The target, an ABM domain-containing protein: MHAVVRSYSGQGAKELFDLLEQRKSEVETIIRSVPGFVSYTLLRSADGGVTVTVCHDKSGTDESMRVAREWIQQNASDIGSSPPAVSEGSVVLQLS

The starting minibinder: SKKEDEEILKILRKMIDELIKAIKKAIKFAKKYLPKDHALIKDFKNVINMLIRLKKEKNPKKAHRRLRFYFRLFIRLSIQVIKEIKKKQ

In silico complex, binder last:
Amino acid sequence: MHAVVRSYSGQGAKELFDLLEQRKSEVETIIRSVPGFVSYTLLRSADGGVTVTVCHDKSGTDESMRVAREWIQQNASDIGSSPPAVSEGSVVLQLS
Amino acid sequence: SKKEDEEILKILRKMIDELIKAIKKAIKFAKKYLPKDHALIKDFKNVINMLIRLKKEKNPKKAHRRLRFYFRLFIRLSIQVIKEIKKKQ
Repeated sequence: MHAVVRSYSGQGAKELFDLLEQRKSEVETIIRSVPGFVSYTLLRSADGGVTVTVCHDKSGTDESMRVAREWIQQNASDIGSSPPAVSEGSVVLQLS
Repeated sequence: SKKEDEEILKILRKMIDELIKAIKKAIKFAKKYLPKDHALIKDFKNVINMLIRLKKEKNPKKAHRRLRFYFRLFIRLSIQVIKEIKKKQ
């Protein structure tokens, strides 16, 4: 399994996460469409938020980032949020 | 021109209607093999709702880009449905 963490902060990040929360059903559908999807967490912070995506492999997490960029470009371009800080790696341990 | 934009939007709305019809057929097919409350069936319905809202878009370039995105989304979801059905075999 492979995971990617996207952290949004600074200009426009709060507004972006306001929009993502408003459109949760779109986010659910888009993320479930990603090949090898395992789990997704969307969380808010004081001035932005974080997403954690887990897929079977890196090709899935890469696709998750591509579809997210495309959605933001089409639906949130006027918000002007900065690109996220990205951390990714192999999953060593996941508990539920 | 505004008249040219209106012609493009008319074509795009027809394409949207055809895609909605295709998704409705895909829902009927998926229900033969998956529970009616399956997340992927909900996802197909969500795409239909996004397409209905897209018919209100008045900018033809934006409408075209979003239609391409929703079409690709439907294709990815359809692949997931096929994989789910194959797991039962």

The site is mostly helical. One target stretch presents acidic E26 and E28 alongside T29, I30, R32 and S33; another presents E63, R66, E70, W71 and Q74. The binder's second helix lies against the first stretch, and its third helix spans both. All structures and outcomes here come from computer prediction, not measurement. Each trial edits the baseline, meaning the best binder so far.

Q: Trial 1 changes R to S at position 66, L to Y at 77 and Q to N at 80. How does predicted affinity compare with the baseline's?

A: It falls short. Binder S66 still reaches target Q74, and binder Y77 adds hydrogen bonds to the target backbone at T29 and S33. However, the shorter binder N80 lets go of target S33, and binder F69 loses target W71. These losses may outweigh the gains.

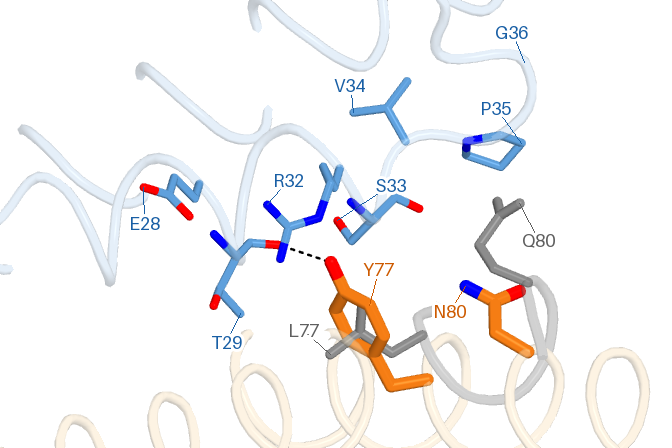
L to Y at 77 and Q to N at 80 near target T29 and S33, with old side chains gray, new ones orange and target residues blue. The close-ups each come from a single predicted structure, whose polar contacts are dashed; some don't hold up in repeat predictions, and the text doesn't count them.

Q: Is binding predicted to improve in trial 2, with M to R at position 50, F to W at 69, R to P at 76 and L to Y at 77?

A: No, it is far worse. The binder cannot be placed reliably. Proline removes the salt bridge from binder R76 to target E63 and may disrupt the third helix, though any of the edits could contribute.

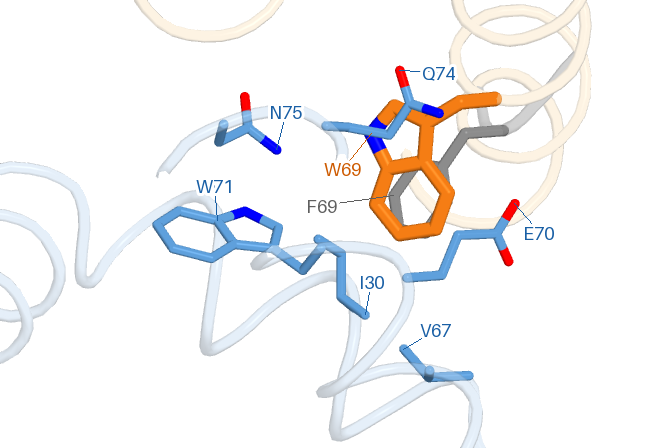
F to W at 69 near target I30, E70, W71 and Q74.

Q: Trial 3 changes A to Q at position 39, D to L at 43, R to D at 65 and R to K at 66. Is it expected to bind more tightly than the baseline?

A: Yes, more tightly, and it becomes the baseline. Binder position 43 trades a salt bridge with target R32 and a hydrogen bond to T29 for packing across target E28, T29 and R32. Leucine plausibly suits the carbon-rich parts of these polar side chains. Binder Q39 stays against target R32, while binder D65 and K66 engage target Q74, so no edit earns sole credit.

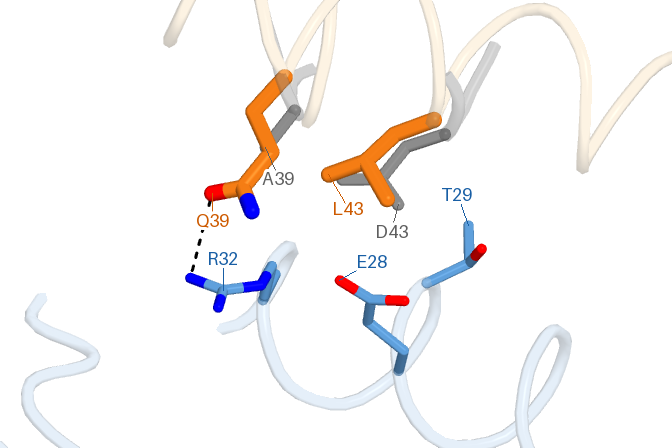
D to L at 43 and A to Q at 39 beside target E28, T29 and R32.

Q: Which way does predicted affinity move in trial 4, with Q to D at position 39, L to K at 73 and R to K at 76?

A: Sharply downward. No dependable binding arrangement emerges. Binder L73 rests on target T29 and I30 in the baseline, so lysine there may bury a charge against a largely nonpolar surface.

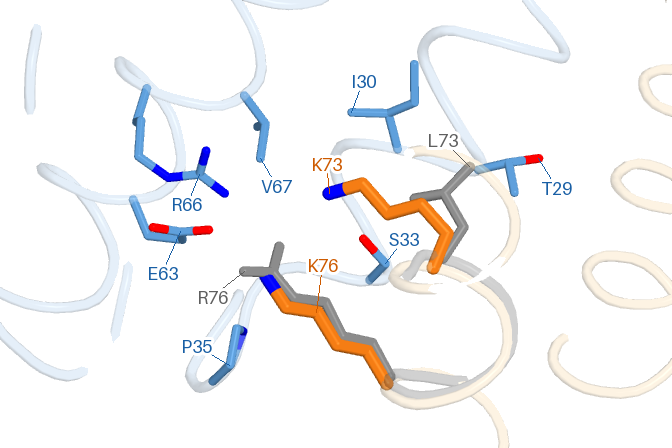
R to K at 76 and L to K at 73, laid onto the earlier pose near target I30 and E63.

Q: Trial 5 changes K to D at position 36, K to R at 42 and Y to N at 70. How does its modelled affinity compare?

A: It outperforms the baseline and replaces it. Binder R42 keeps lysine's salt bridge to target E28, though it nears the like-charged target R32. Binder D36 and N70 have no steady partners, and binder M50 loses target T29. The contacts do not explain the gain.

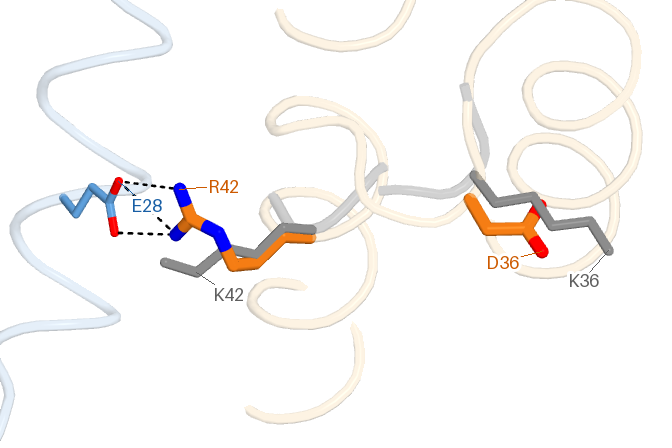
K to R at 42 and K to D at 36, with target E28.

Q: Is binding predicted to be better in trial 6, with R to K at position 42, L to A at 43 and D to R at 65?

A: No, much worse. Binder A43 only grazes target T29, where leucine covers E28, T29 and R32, and binder position 42 loses its salt bridge. Since the other edits restore starting residues, the missing leucine is a likely cause.

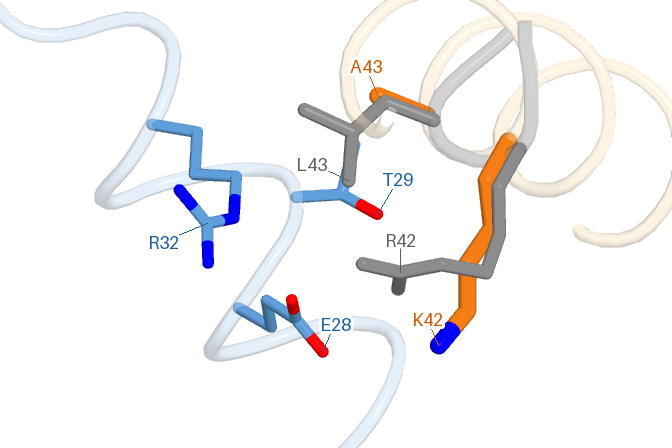
L to A at 43 and R to K at 42 beside target E28, T29 and R32.

Q: Trial 7 changes Q to N at position 39, L to P at 43 and K to R at 66. Is it expected to bind more tightly?

A: No, far less tightly. Binder N39 lacks glutamine's hydrogen bond to target R32. Binder P43 still meets target T29 and R32 but misses E28, and proline, having no backbone amide hydrogen, may weaken the second helix.

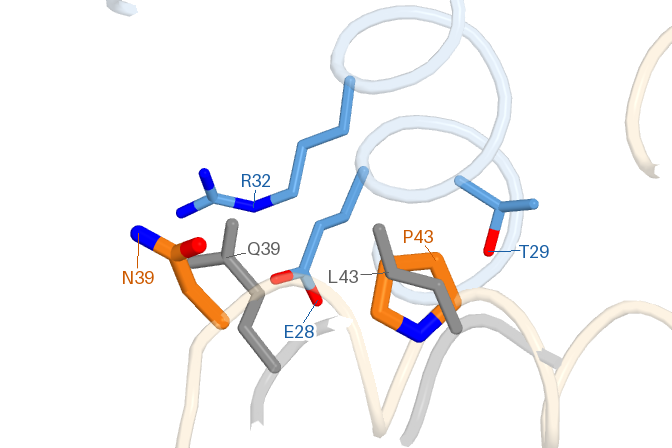
L to P at 43 and Q to N at 39 against target E28, T29 and R32.

Q: Where does computed affinity go in trial 8, with D to E at position 5, L to A at 43 and K to R at 66?

A: Steeply downward. Binder A43 again gives up leucine's packing. Binder R66 gains a hydrogen bond to target N75 but approaches positive target R23, while binder E5 is outside the interface. A repeated drop with alanine strengthens the case for leucine.

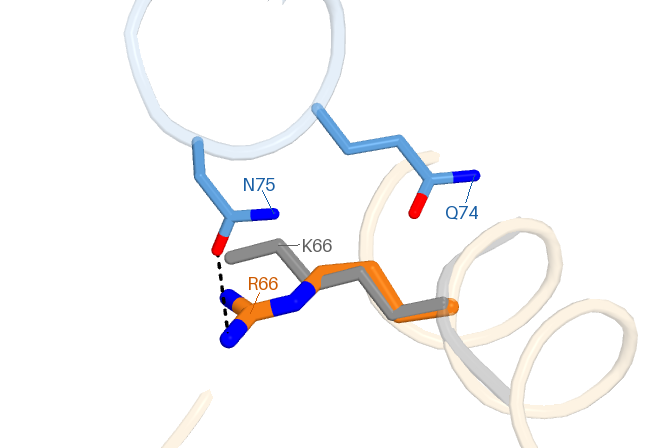
K to R at 66 beside target Q74 and N75.

Q: Trial 9 changes V to E at position 47, F to Y at 69 and L to F at 73. How does predicted affinity compare with the baseline's?

A: It falls far short. The binder's placement becomes uncertain. Phenylalanine may crowd the spot where binder L73 meets target I30, and binder E47 may bring an unpaired charge near target T29.

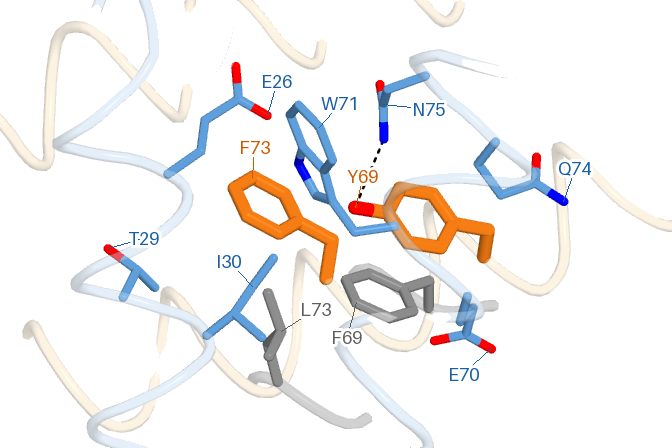
F to Y at 69 and L to F at 73 near target T29, I30 and W71.

Q: Does modelled binding improve in trial 10, with I to V at position 23, L to I at 34, Q to I at 39 and F to M at 71?

A: No, it is far worse. The binder docks differently, with its position 39 leaving target R32 for V67, E70, W71 and Q74. Isoleucine cannot supply glutamine's side-chain hydrogen bond. The other edits have no steady target partners but could alter the binder's own packing.

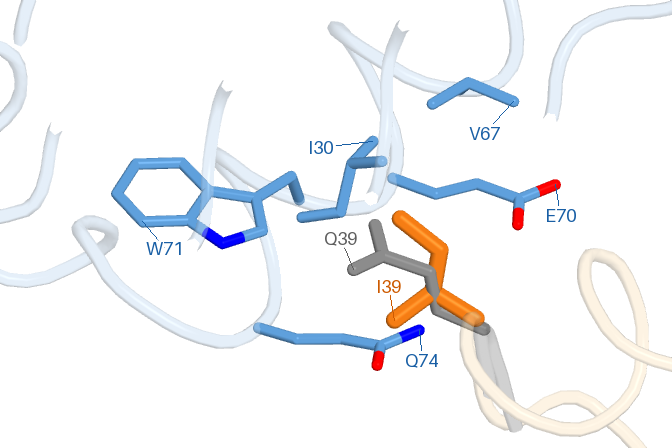
Q to I at 39 near target V67, W71 and Q74, with the old binder laid onto the new pose.

Q: Trial 11 changes R to E at position 42, N to R at 46, M to A at 50 and R to K at 76. Is tighter binding predicted?

A: No, much weaker binding. There is no trustworthy pose to inspect. Judging from the baseline, binder E42 could repel target E28, binder R46 could crowd target T29, and binder A50 may be too short to reach target E26.

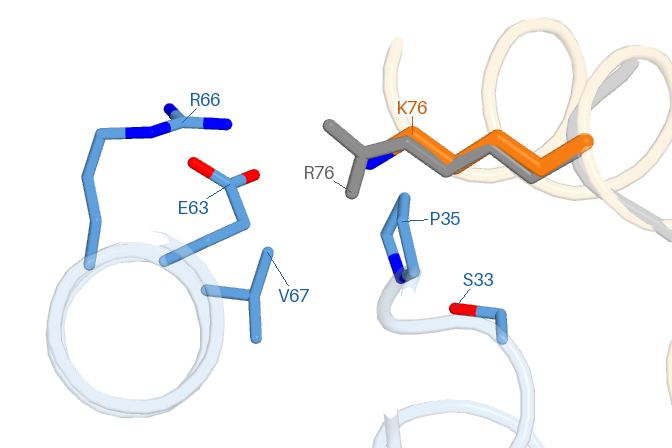
R to K at 76, laid onto the earlier pose near target S33, E63 and R66.

Q: Which direction does predicted affinity take in trial 12, with Q to V at position 39, L to D at 43, R to E at 72 and Q to N at 80?

A: Downward. Binder D43 regains its salt bridge to target R32, but binder V39 and N80 lose hydrogen bonds to that residue. Binder E72 pairs with target R66 instead of E70 and nears target E63, apparently exchanging one repulsion for another.

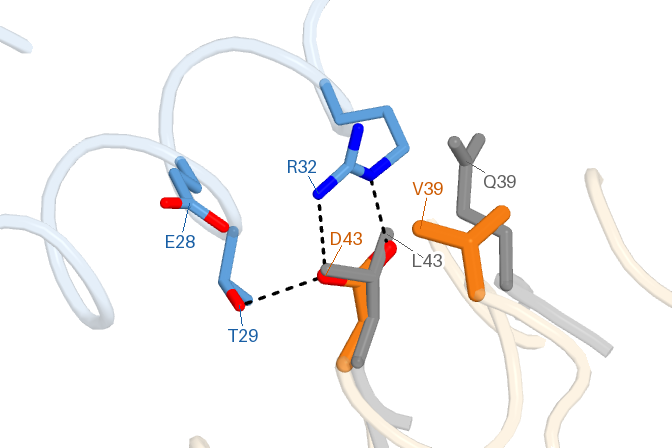
L to D at 43 and Q to V at 39 beside target E28, T29 and R32.

Q: Trial 13 changes D to K at position 36, R to K at 42 and L to D at 43. How does its computed affinity compare?

A: It falls short of the baseline. Binder K42 keeps the salt bridge to target E28, but binder D43 puts a negative charge beside that same glutamate. Its hydrogen bond to target T29 seems a poor substitute for leucine's broader packing.

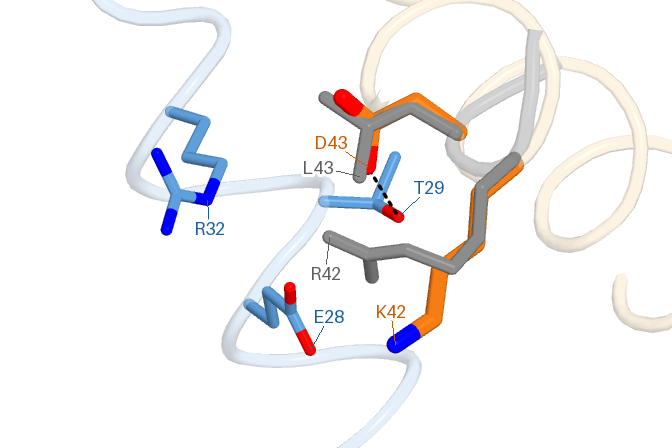
L to D at 43 and R to K at 42 near target E28, T29 and R32.

Q: Is better binding expected in trial 14, with R to Y at position 42, K to A at 66, F to N at 69 and R to W at 72?

A: No, far worse. The binder shifts, and its positions 42, 53 and 72 lose their salt bridges. Small, polar binder N69 leaves the target patch of I30, E70, W71 and Q74, suggesting that the aromatic ring helps anchor the pose.

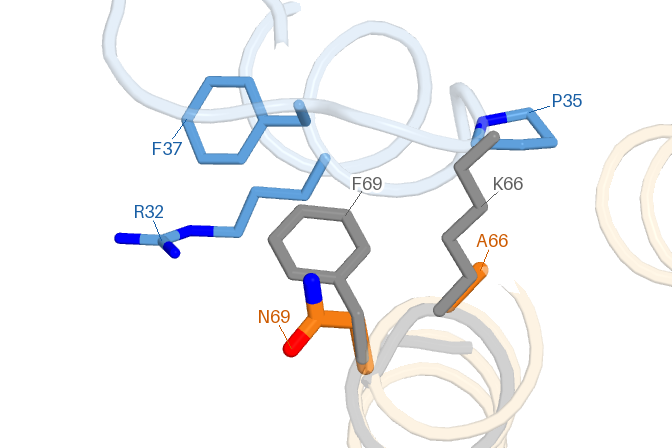
F to N at 69 and K to A at 66 near target R32, P35 and F37, with the old binder laid onto the new pose.

Q: Trial 15 changes L to A at position 54, H to F at 64 and R to I at 68. Is it predicted to bind more tightly?

A: Yes, more tightly, and these edits join the baseline. None of these positions holds a steady target contact before or after. Elsewhere, binder R53 now leans against target R23, and binder K66 hydrogen-bonds to target N75. The benefit may be indirect, and its source is unclear.

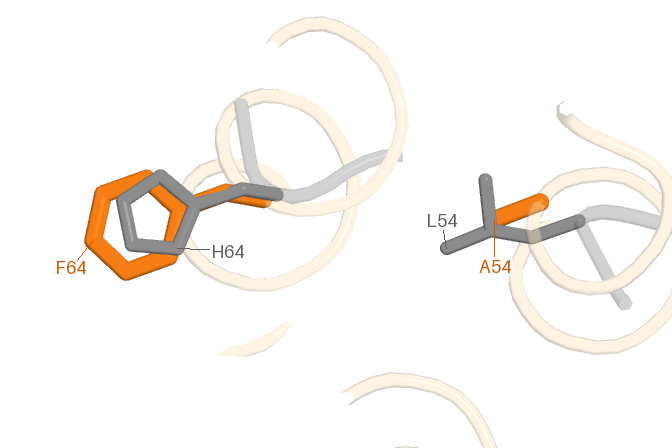
L to A at 54 and H to F at 64, with no target residue close enough to draw.

Q: Which way does modelled affinity move in trial 16, with L to G at position 43, N to Q at 46 and F to Y at 69?

A: Downward. Binder Y69 preserves the ring's packing and adds a hydrogen bond to the backbone of target V67. The likelier trouble is that binder G43 sheds leucine's packing and binder Q46 lacks asparagine's hydrogen bond to target T29.

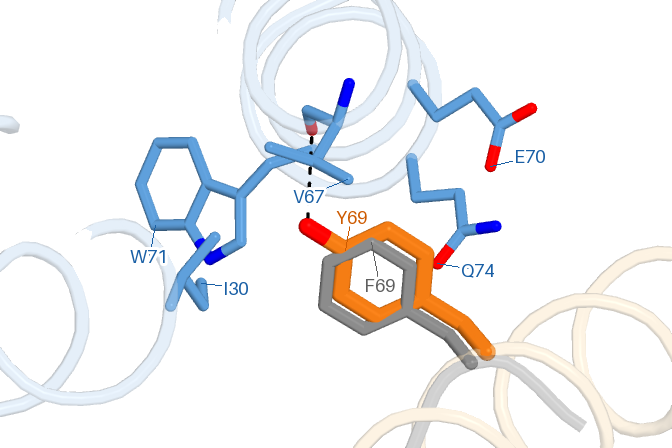
F to Y at 69 among target I30, V67, E70, W71 and Q74.

Q: Trial 17 changes Q to Y at position 39, R to N at 42, N to V at 46 and L to A at 73. How does predicted affinity compare?

A: It falls far below the baseline's. No convincing pose remains. Binder N42 cannot form a salt bridge with target E28, binder V46 has no polar side chain for target T29, and binder A73 probably leaves a gap over target I30.

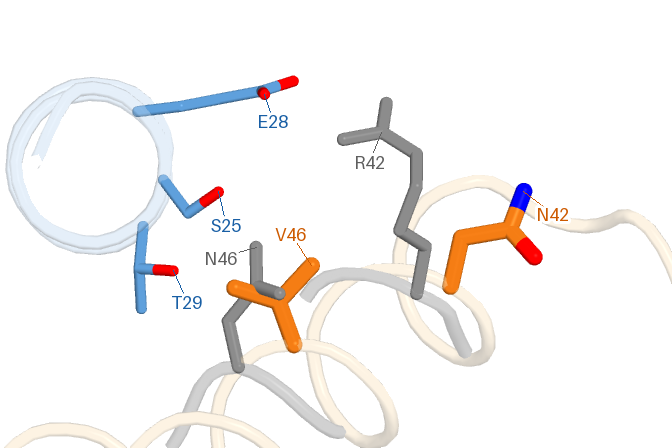
N to V at 46 and R to N at 42 near target S25, E28 and T29.

Q: Does predicted binding improve in trial 18, with D to N at position 17, I to V at 23, F to Y at 64 and D to N at 65?

A: No, it is about the same, and the baseline stays. Binder position 65 hydrogen-bonds to target Q74 through its own backbone, which may explain why either side chain serves. The other edits lie outside the interface.

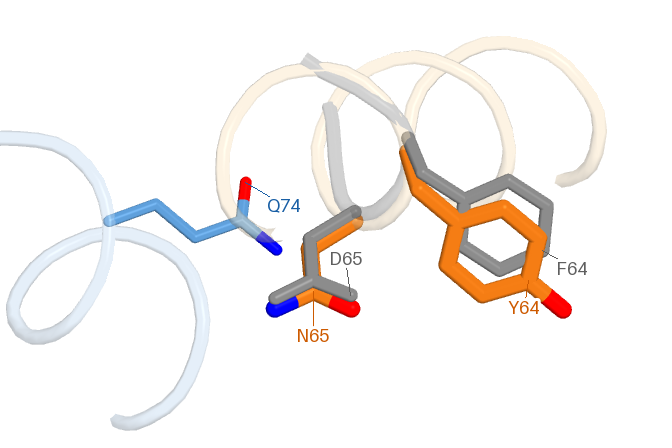
D to N at 65 and F to Y at 64, with target Q74.

The best design comes from trial 15 and carries the edits of trials 3, 5 and 15. It is predicted to bind far better than the start, with a confidently modelled interface.

Its sequence: SKKEDEEILKILRKMIDELIKAIKKAIKFAKKYLPDDHQLIRLFKNVINMLIRAKKEKNPKKAFDKLIFNFRLFIRLSIQVIKEIKKKQ

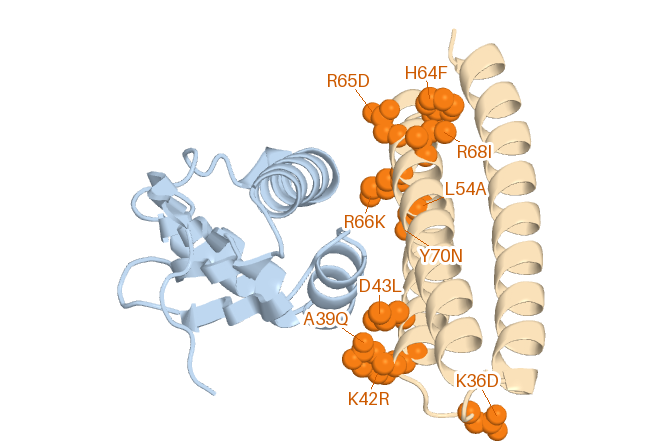
The final complex, with the target pale blue, the binder pale orange and side chains that differ from the start as orange spheres.

For this target, the predictions favor well-fitted nonpolar side chains: binder L43 across target E28, T29 and R32, binder F69 against target I30, E70, W71 and Q74, and binder L73 on target I30. Binder M50 and L77 extend this surface. Every variant replacing L43, F69 or L73 fares worse, although always alongside other edits.

Around them, the predictions favor polar partners: binder Q39 and Q80 hydrogen-bonding to target R32, binder N46 to target T29, and binder K66 to target N75. Positive binder residues R42, R53 and R76 pair with target E28, E26 and E63, respectively.

They argue against proline in the contacting helices, small or acidic residues at binder position 43, a small polar residue at 69, and a charge or change of size at 73. Extra hydrogen bonds or salt bridges appear to be a poor bargain when they cost this packing.